Client: The target is an ArsR family transcriptional regulator from Gammaproteobacteria. Its site spans helices, strands and loops.

The target sequence: MAIDKVMSEHQRLSILLALGAMNGYQTNDSMLQSACAAYGHTMSNDRVLSHLAWLKEQGLVSLESNGAYTMATLSGRGQDVSNGMATCPGVKKPRAK

The starting antibody Fv: VH: QVQLQESGPGLVKPSETLSLTCTVSGFSVSKGNWHWVRQAPGKGLEWLGVILPGGFTFYNTPFTSRLTISVDTSKNQFSLKLSSVTAADTAVYYCARQDGNYLAHWGQGTLVTVSS VL: EIVLTQSPDFQSVTPKEKVTITCRASQSVSNFLHWYQQKPDQSPKLLIKHASTLESGIPSRFSGSGSGTDFTLTINSLEAEDAATYYCQQGDKFPFTFGQGTKLEIK

Predicted starting complex, target first:
């Protein structure tokens, strides 16, 4: 649905922005869920994990999982997309700040 | 290396607003997650809230109606305002930067006394 | 909110002895449990991150273990300078929460 596509694009951007604010550009899925909620994007943990898998397939993050949690790390291209220096279909274009 | 320093009045009257500033050196305040933590005399650490890039905040539940955290990028500072204070708000207030999901960089803390 | 309960609240210990402090979380925090040391009139100092990773510059007599809900800070061969209050903190999600603290004193 078009609404789900637009919502997913915003949610993915918020994940990239949350990673970009971390020292070392990485954190776990549960922390991303909390940080995205602060951005106004409340999601289930399963939704966060689904977006992380999608973002990995685009080369915007890397993931390490151990069954208890998933650690995500922002890639250089992921940072460029989050800042508007690059674009990725399926990720919301960030606003100028 | 990032450094943080709290500043503000050490004495605040009941019912007024407590206002503190944290000056950040060695890193852009617009690019990190910045926290306030307090500690009442003889008590434990209490997490107050965080501000994220873009000015988005998450406040601990008891403080959602009274707490405001904001950023001043021109001064490379972030600030705390706590309204309607009582003696229960007497504490040492710390600013800190989030490193991953822990706090490795802390200010020295500043004591604020709420005196009736 | 994730509640962290430390044990004991306070302990008086003899130098050179082994000290164990526990932290129990009300729900799993995976390994996102961190330990801080706070000496009187000082800021908290990070000792151990991610349950068991020693922060740079921290003496090797400090160690941490655990995952999920049950965590332990161990001081092997206590030194006089280790007299302080110790806090656990979960960083799995906001709000960050701290244990109530464990005060260690020298006998």
């Amino acid at each position: 649905m078009a609404i789900d596509k637009v919502m997913s694009e915003h949610q993915r951007l918020s994940i990239l922005l949350a990673l970009g604010a971390m020292n070392g550009y990485q954190t776990n899925d549960s922390m991303l869920q909390s940080a995205c909620a602060a951005y106004g994007h409340t999601m289930s943990n399963d939704r966060v994990l689904s977006h992380l898998a999608w973002l990995k397939e685009q080369g915007l993050v890397s993931l390490e999982s151990n069954g208890a949690y998933t650690m995500a790390t922002l890639s250089g291209r992921g940072q460029d997309v989050s800042n508007g220096m690059a674009t990725c279909p399926g990720v919301k274009k960030p606003r100028a700040k | 290396q990032v450094q943080l320093q709290e500043s503000g009045p050490g004495l605040v009257k009941p019912s007024e607003t407590l206002s503190l500033t944290c000056t950040v050196s060695g890193f852009s305040v617009s690019k990190g997650n910045w926290h306030w933590v307090r500690q009442a005399p003889g008590k434990g650490l209490e997490w107050l809230g965080v501000i994220l890039p873009g000015g988005f905040t998450f406040y601990n539940t008891p403080f959602t109606s009274r707490l405001t955290i904001s950023v001043d990028t021109s001064k490379n500072q972030f600030s705390l305002k706590l309204s309607s204070v009582t003696a229960a708000d007497t504490a040492v207030y710390y600013c800190a930067r989030q490193d991953g999901n822990y706090l490795a960089h802390w200010g020295q803390g500043t004591l604020v006394t709420v005196s009736s | 909110e994730i509640v962290l309960t430390q044990s004991p609240d306070f302990q008086s210990v003899t130098p050179k002895e082994k000290v164990t402090i526990t932290c129990r979380a009300s729900q799993s925090v995976s390994n996102f449990l961190h330990w801080y040391q706070q000496k009187p009139d000082q800021s908290p100092k990070l000792l151990i991150k991610h349950a068991s990773t020693l922060e740079s510059g921290i003496p090797s007599r400090f160690s941490g273990s655990g995952s999920g809900t049950d965590f332990t800070l161990t001081i092997n061969s206590l030194e006089a300078e280790d007299a302080a209050t110790y806090y656990c903190q979960q960083g799995d999600k906001f709000p960050f929460t701290f244990g109530q603290g464990t005060k260690l004193e020298i006998k």

Consultant: Every structure and outcome we discuss is computed, not measured. HC and LC mark the antibody's heavy and light chains, each numbered sequentially.

Client: What about tyrosine in place of both HC Phe56 and HC Phe58? These CDR-H2 residues rest against target Tyr39 and Ala38, respectively.

Consultant: The candidate ranks higher and becomes the running best. Both rings keep their partners while adding a hydroxyl. The contacts don't explain the gain, and neither mutation can take sole credit.

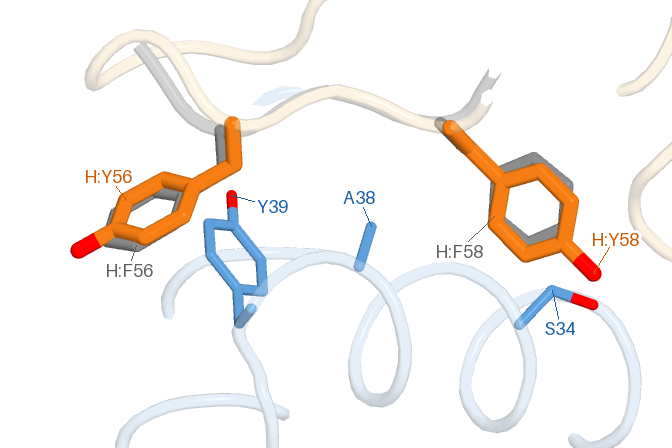
Tyrosine in place of HC Phe56 and HC Phe58, with old side chains gray, new ones orange, and target Ser34, Ala38 and Tyr39 blue. Each close-up shows one of several predicted models, with close polar atoms joined by dashes; the text counts only contacts that most of the models share.

Client: And arginine in place of HC Tyr56, which lies against target Tyr39?

Consultant: Predicted binding is far weaker, with no reliable placement of the antibody. A flexible, charged chain probably cannot replace ring-against-ring packing.

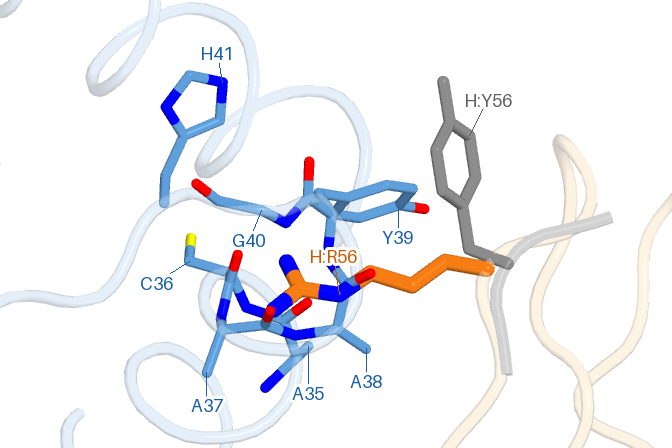
Arginine in place of HC Tyr56, overlaid on the earlier pose near target Ala38 and Tyr39.

Client: In CDR-H3, what does glutamine do in place of HC Gly100, which only grazes target Met22?

Consultant: It is predicted to stabilize the complex and is carried forward. Glutamine packs against and hydrogen-bonds to target Gln26, with backbone hydrogen bonds to target Asn23 and Thr27. HC Arg97 and HC Gln98 also gain bonds to target Asn23, as does LC Asn31 to target Tyr69. A polar side chain seems to reach partners glycine cannot, perhaps steadying the loop too.

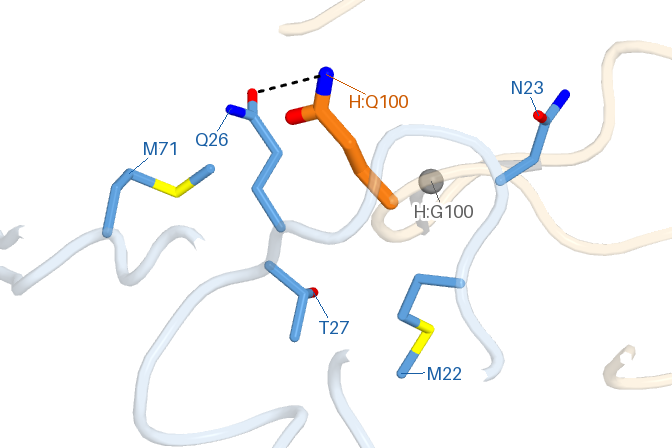
Glutamine in place of HC Gly100, with target Asn23, Gln26 and Thr27.

Client: How about leucine in place of HC Asn33, a CDR-H1 residue brushing target Ala21 and Met22?

Consultant: The ranking hardly moves, so asparagine stays. Leucine packs against both residues, but the added contact brings no evident benefit.

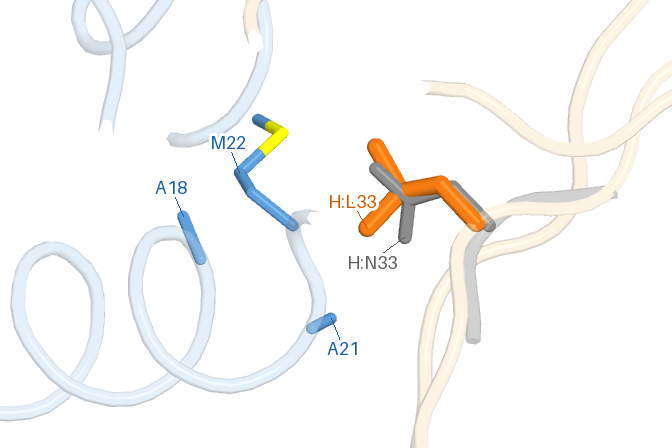
Leucine in place of HC Asn33, with target Ala21 and Met22.

Client: And leucine in place of HC Asp99 in CDR-H3?

Consultant: Aspartate presses against target Asn23 and hydrogen-bonds to it. With leucine, the candidate ranks far lower. Packing persists without the bond, while HC Arg97 loses its hold on target Asn23 and HC Tyr56 leaves target Ala38. The asparagine's amide apparently needs polar partners.

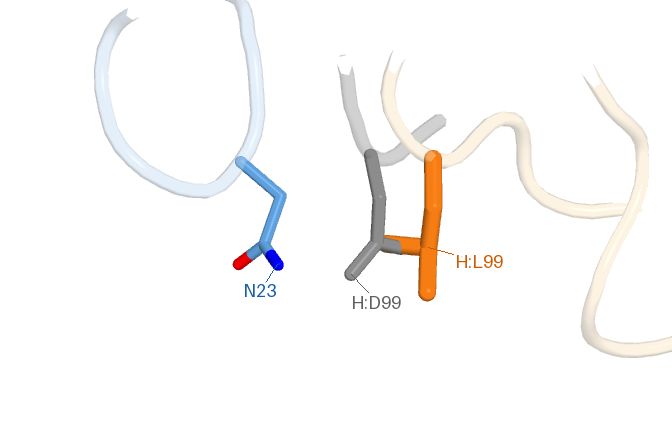
Leucine in place of HC Asp99, with target Asn23.

Client: Suppose we pair threonine in place of HC Pro53 with arginine in place of HC Gln100. The CDR-H2 proline touches target Ala21, and the glutamine engages target Asn23, Gln26 and Thr27.

Consultant: Together they are predicted to destabilize the complex greatly. Threonine keeps the contact and adds a hydrogen bond to target Tyr39. Arginine bonds to target Asn23 and Gln26 but loses Thr27, and HC Arg97 and HC Gln98 lose their bonds to target Asn23. New bonds may not repay a disturbed network, though either mutation could be responsible.

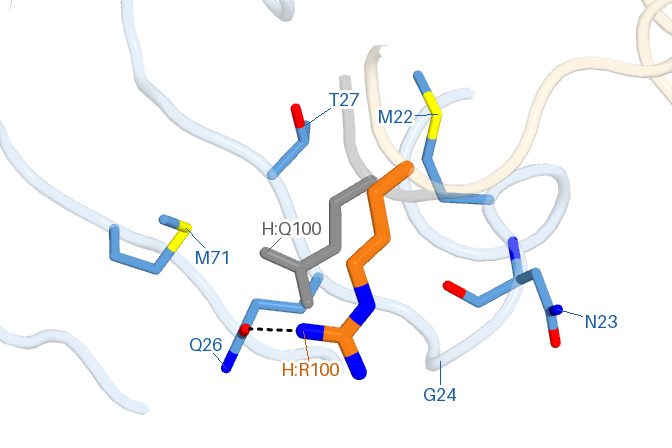
Arginine in place of HC Gln100, with target Asn23, Gln26 and Thr27.

Client: In CDR-L1, what about glycine in place of LC Ser30, which skims target Ala68 and Tyr69?

Consultant: Predicted binding is weaker. Glycine makes no lasting contact, and some HC contacts with target Asn23 and Ala38 disappear. Extra loop flexibility might shift how the antibody sits.

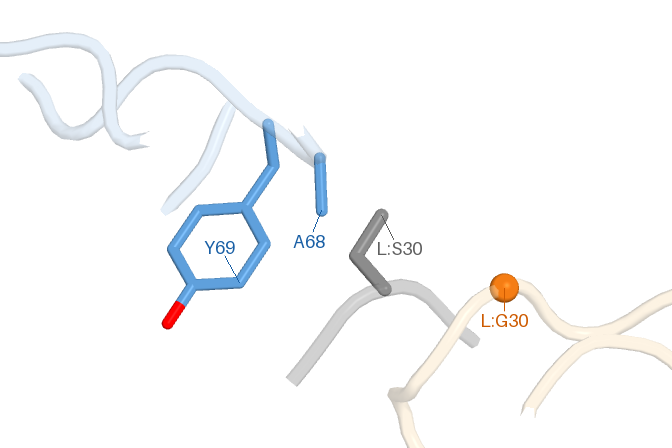
Glycine in place of LC Ser30, with target Ala68 and Tyr69.

Client: What happens with asparagine in place of LC Phe94?

Consultant: This CDR-L3 phenylalanine lies against target Met31 and Ser34, with a backbone hydrogen bond to the latter. The candidate ranks far lower, and its binding arrangement is uncertain. A small amide likely cannot cover this helical surface as the ring does.

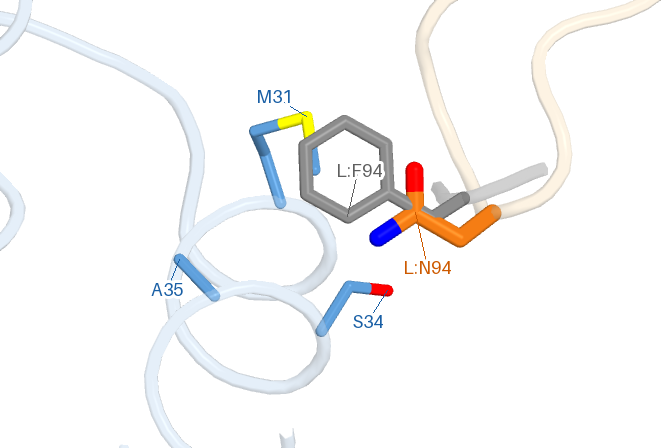
Asparagine in place of LC Phe94, overlaid on the earlier pose near target Met31, Ser34 and Ala35.

Client: And methionine in place of LC Asp92, in the same loop?

Consultant: Aspartate hydrogen-bonds to target Ser30, alongside backbone bonds with target Asn28, Ser30 and Met31. The mutation is predicted to destabilize the complex. Methionine packs against target Ser30, but only the backbone bonds with that serine and Met31 survive, and CDR-H3 loses bonds to target Asn23 and Thr27. Nonpolar contact seems a poor substitute beside a serine hydroxyl.

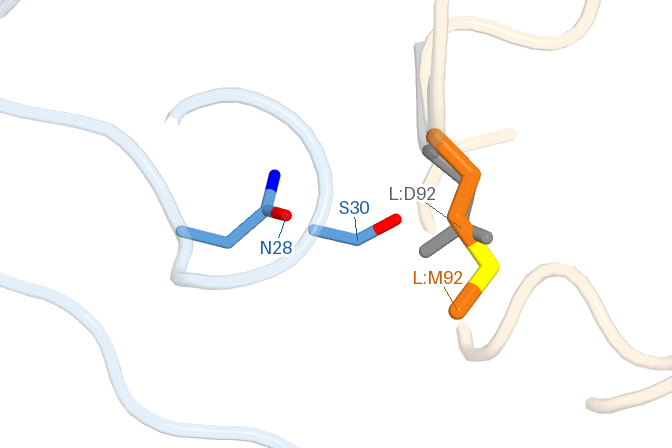
Methionine in place of LC Asp92, with target Asn28 and Ser30.

Client: What of leucine in place of LC Gly91, which lightly touches target Asn28 and Met31?

Consultant: Predicted binding is much weaker, and no dependable complex emerges. CDR-L3 may need glycine's small size or backbone freedom here.

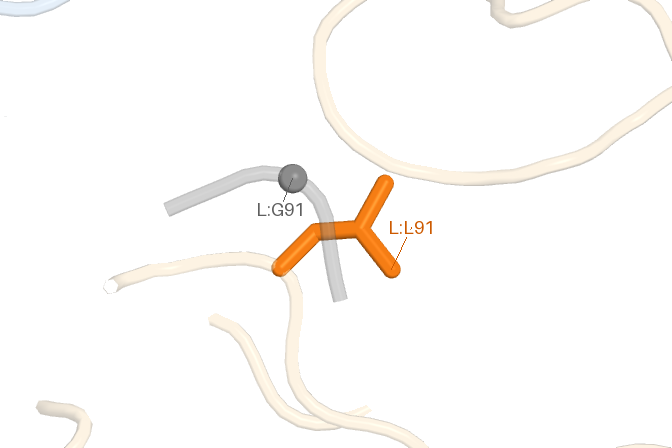
Leucine in place of LC Gly91.

Client: Back in CDR-H3, how does phenylalanine fare in place of HC Asn101, which hydrogen-bonds to target Asn28 and touches target Met31?

Consultant: It ranks about level, leaving the running best unchanged. The ring meets target Thr27, Asn28 and Met71, while neighboring HC residues lose some contacts with target Met22 and Asn23. Gains and losses plausibly cancel.

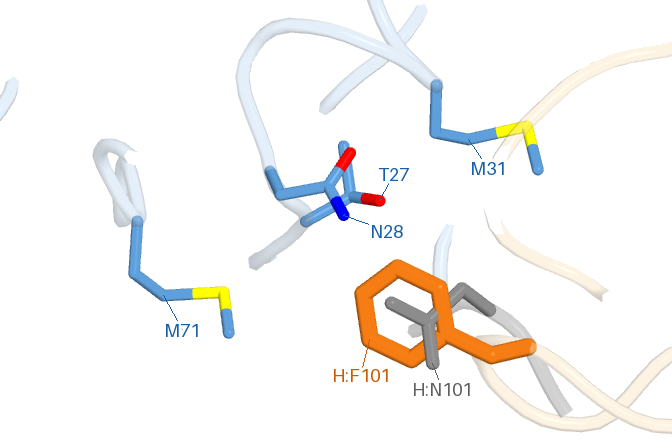
Phenylalanine in place of HC Asn101, with target Thr27, Asn28, Met31 and Met71.

Client: And isoleucine in place of LC Asn31? That CDR-L1 asparagine both touches and hydrogen-bonds to target Tyr69.

Consultant: Predicted binding is stronger, making this the running best. Isoleucine gives up the bond but keeps the packing. A branched hydrocarbon may suit the tyrosine ring, and it costs less to strip of water than an amide.

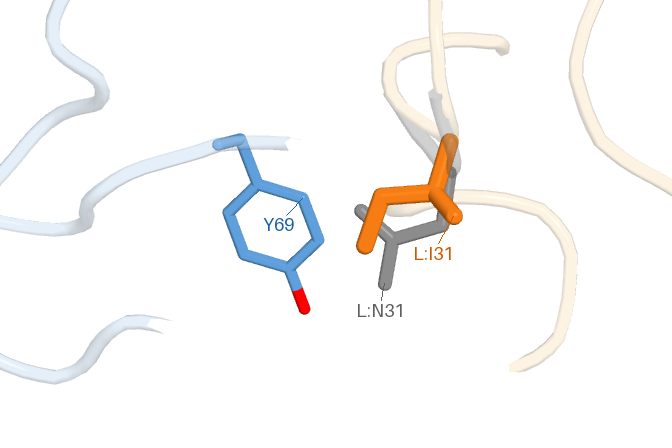
Isoleucine in place of LC Asn31, with target Tyr69.

Client: What about isoleucine in place of HC Pro53, against target Ala21?

Consultant: That candidate ranks far lower. Isoleucine touches the same alanine, so contacts don't explain the drop. Proline may hold CDR-H2 in shape, which would also fit the earlier candidate with threonine here.

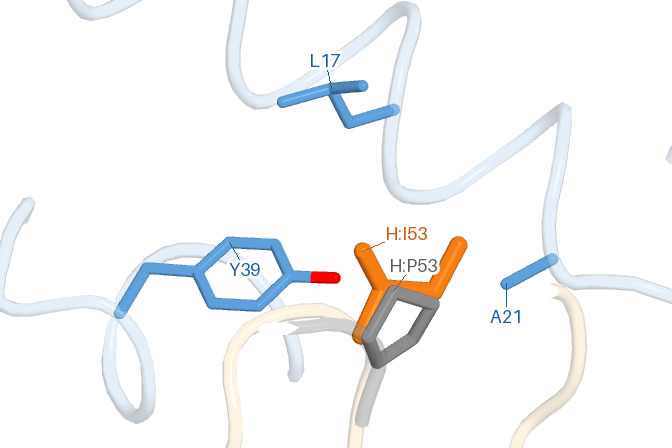
Isoleucine in place of HC Pro53, with target Leu17, Ala21 and Tyr39.

Client: Suppose isoleucine in place of HC Gln100 comes with lysine in place of LC Phe32.

Consultant: The glutamine engages target Gln26 and Thr27, and the CDR-L1 ring lies against target Asn28, Tyr69 and Met71. The pair is predicted to destabilize the complex severely, leaving no trustworthy arrangement. Lost hydrogen bonding, a charge replacing the ring, or both could be the cause.

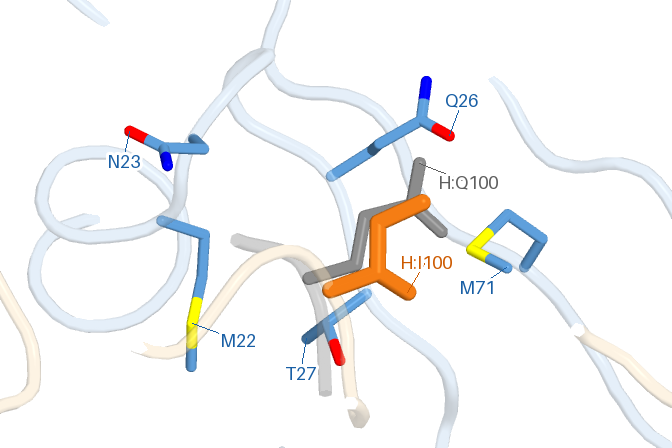
Isoleucine in place of HC Gln100, with target Asn23, Gln26 and Thr27.

Client: And asparagine in place of both HC Gln100, which contacts target Gln26 and Thr27, and LC Ile31, which rests on target Tyr69?

Consultant: Predicted binding is essentially unchanged, so the running best stands. HC Asn100 hydrogen-bonds to target Gln26 and Thr27, and LC Asn31 still meets the tyrosine. The shorter amide might offset losing isoleucine, but no candidate isolates its effect.

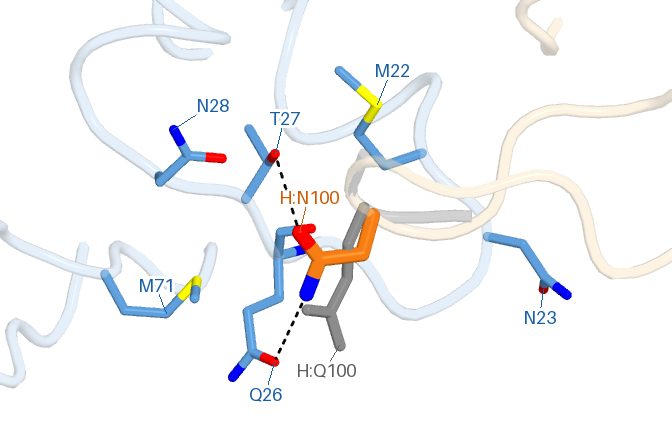
Asparagine in place of HC Gln100, with target Gln26 and Thr27.

Client: Which design is best overall?

Consultant: The one carrying HC Tyr56, HC Tyr58, HC Gln100 and LC Ile31. It ranks far higher than the start, and its interface is predicted with confidence.

Its sequence: VH: QVQLQESGPGLVKPSETLSLTCTVSGFSVSKGNWHWVRQAPGKGLEWLGVILPGGYTYYNTPFTSRLTISVDTSKNQFSLKLSSVTAADTAVYYCARQDQNYLAHWGQGTLVTVSS VL: EIVLTQSPDFQSVTPKEKVTITCRASQSVSIFLHWYQQKPDQSPKLLIKHASTLESGIPSRFSGSGSGTDFTLTINSLEAEDAATYYCQQGDKFPFTFGQGTKLEIK

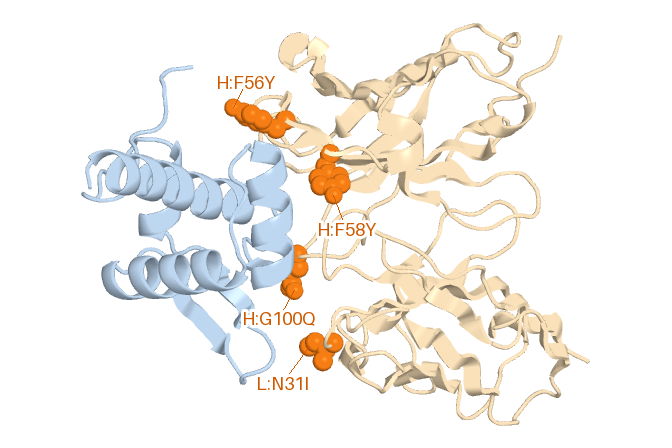
The final complex, with the target pale blue, the antibody pale orange and the mutated side chains as orange spheres.

Client: What does this target want from a binder?

Consultant: The predictions favor polar partners for target Asn23, Gln26, Thr27 and Ser30: aspartate at HC 99 beside HC Arg97 and HC Gln98, an amide at HC 100, and aspartate at LC 92.

Around these, they favor packing: aromatic rings at HC 56 and 58 against target Tyr39 and Ala38, phenylalanine at LC 94 against target Met31 and Ser34, and LC Ile31 with LC Phe32 against target Tyr69. HC 33 tolerates leucine and HC 101 phenylalanine, without gain.

They argue against trading the rings for charged or small polar residues, making either aspartate hydrophobic, or replacing HC Pro53, LC Ser30 or LC Gly91, which may shape their loops despite modest contact with the target.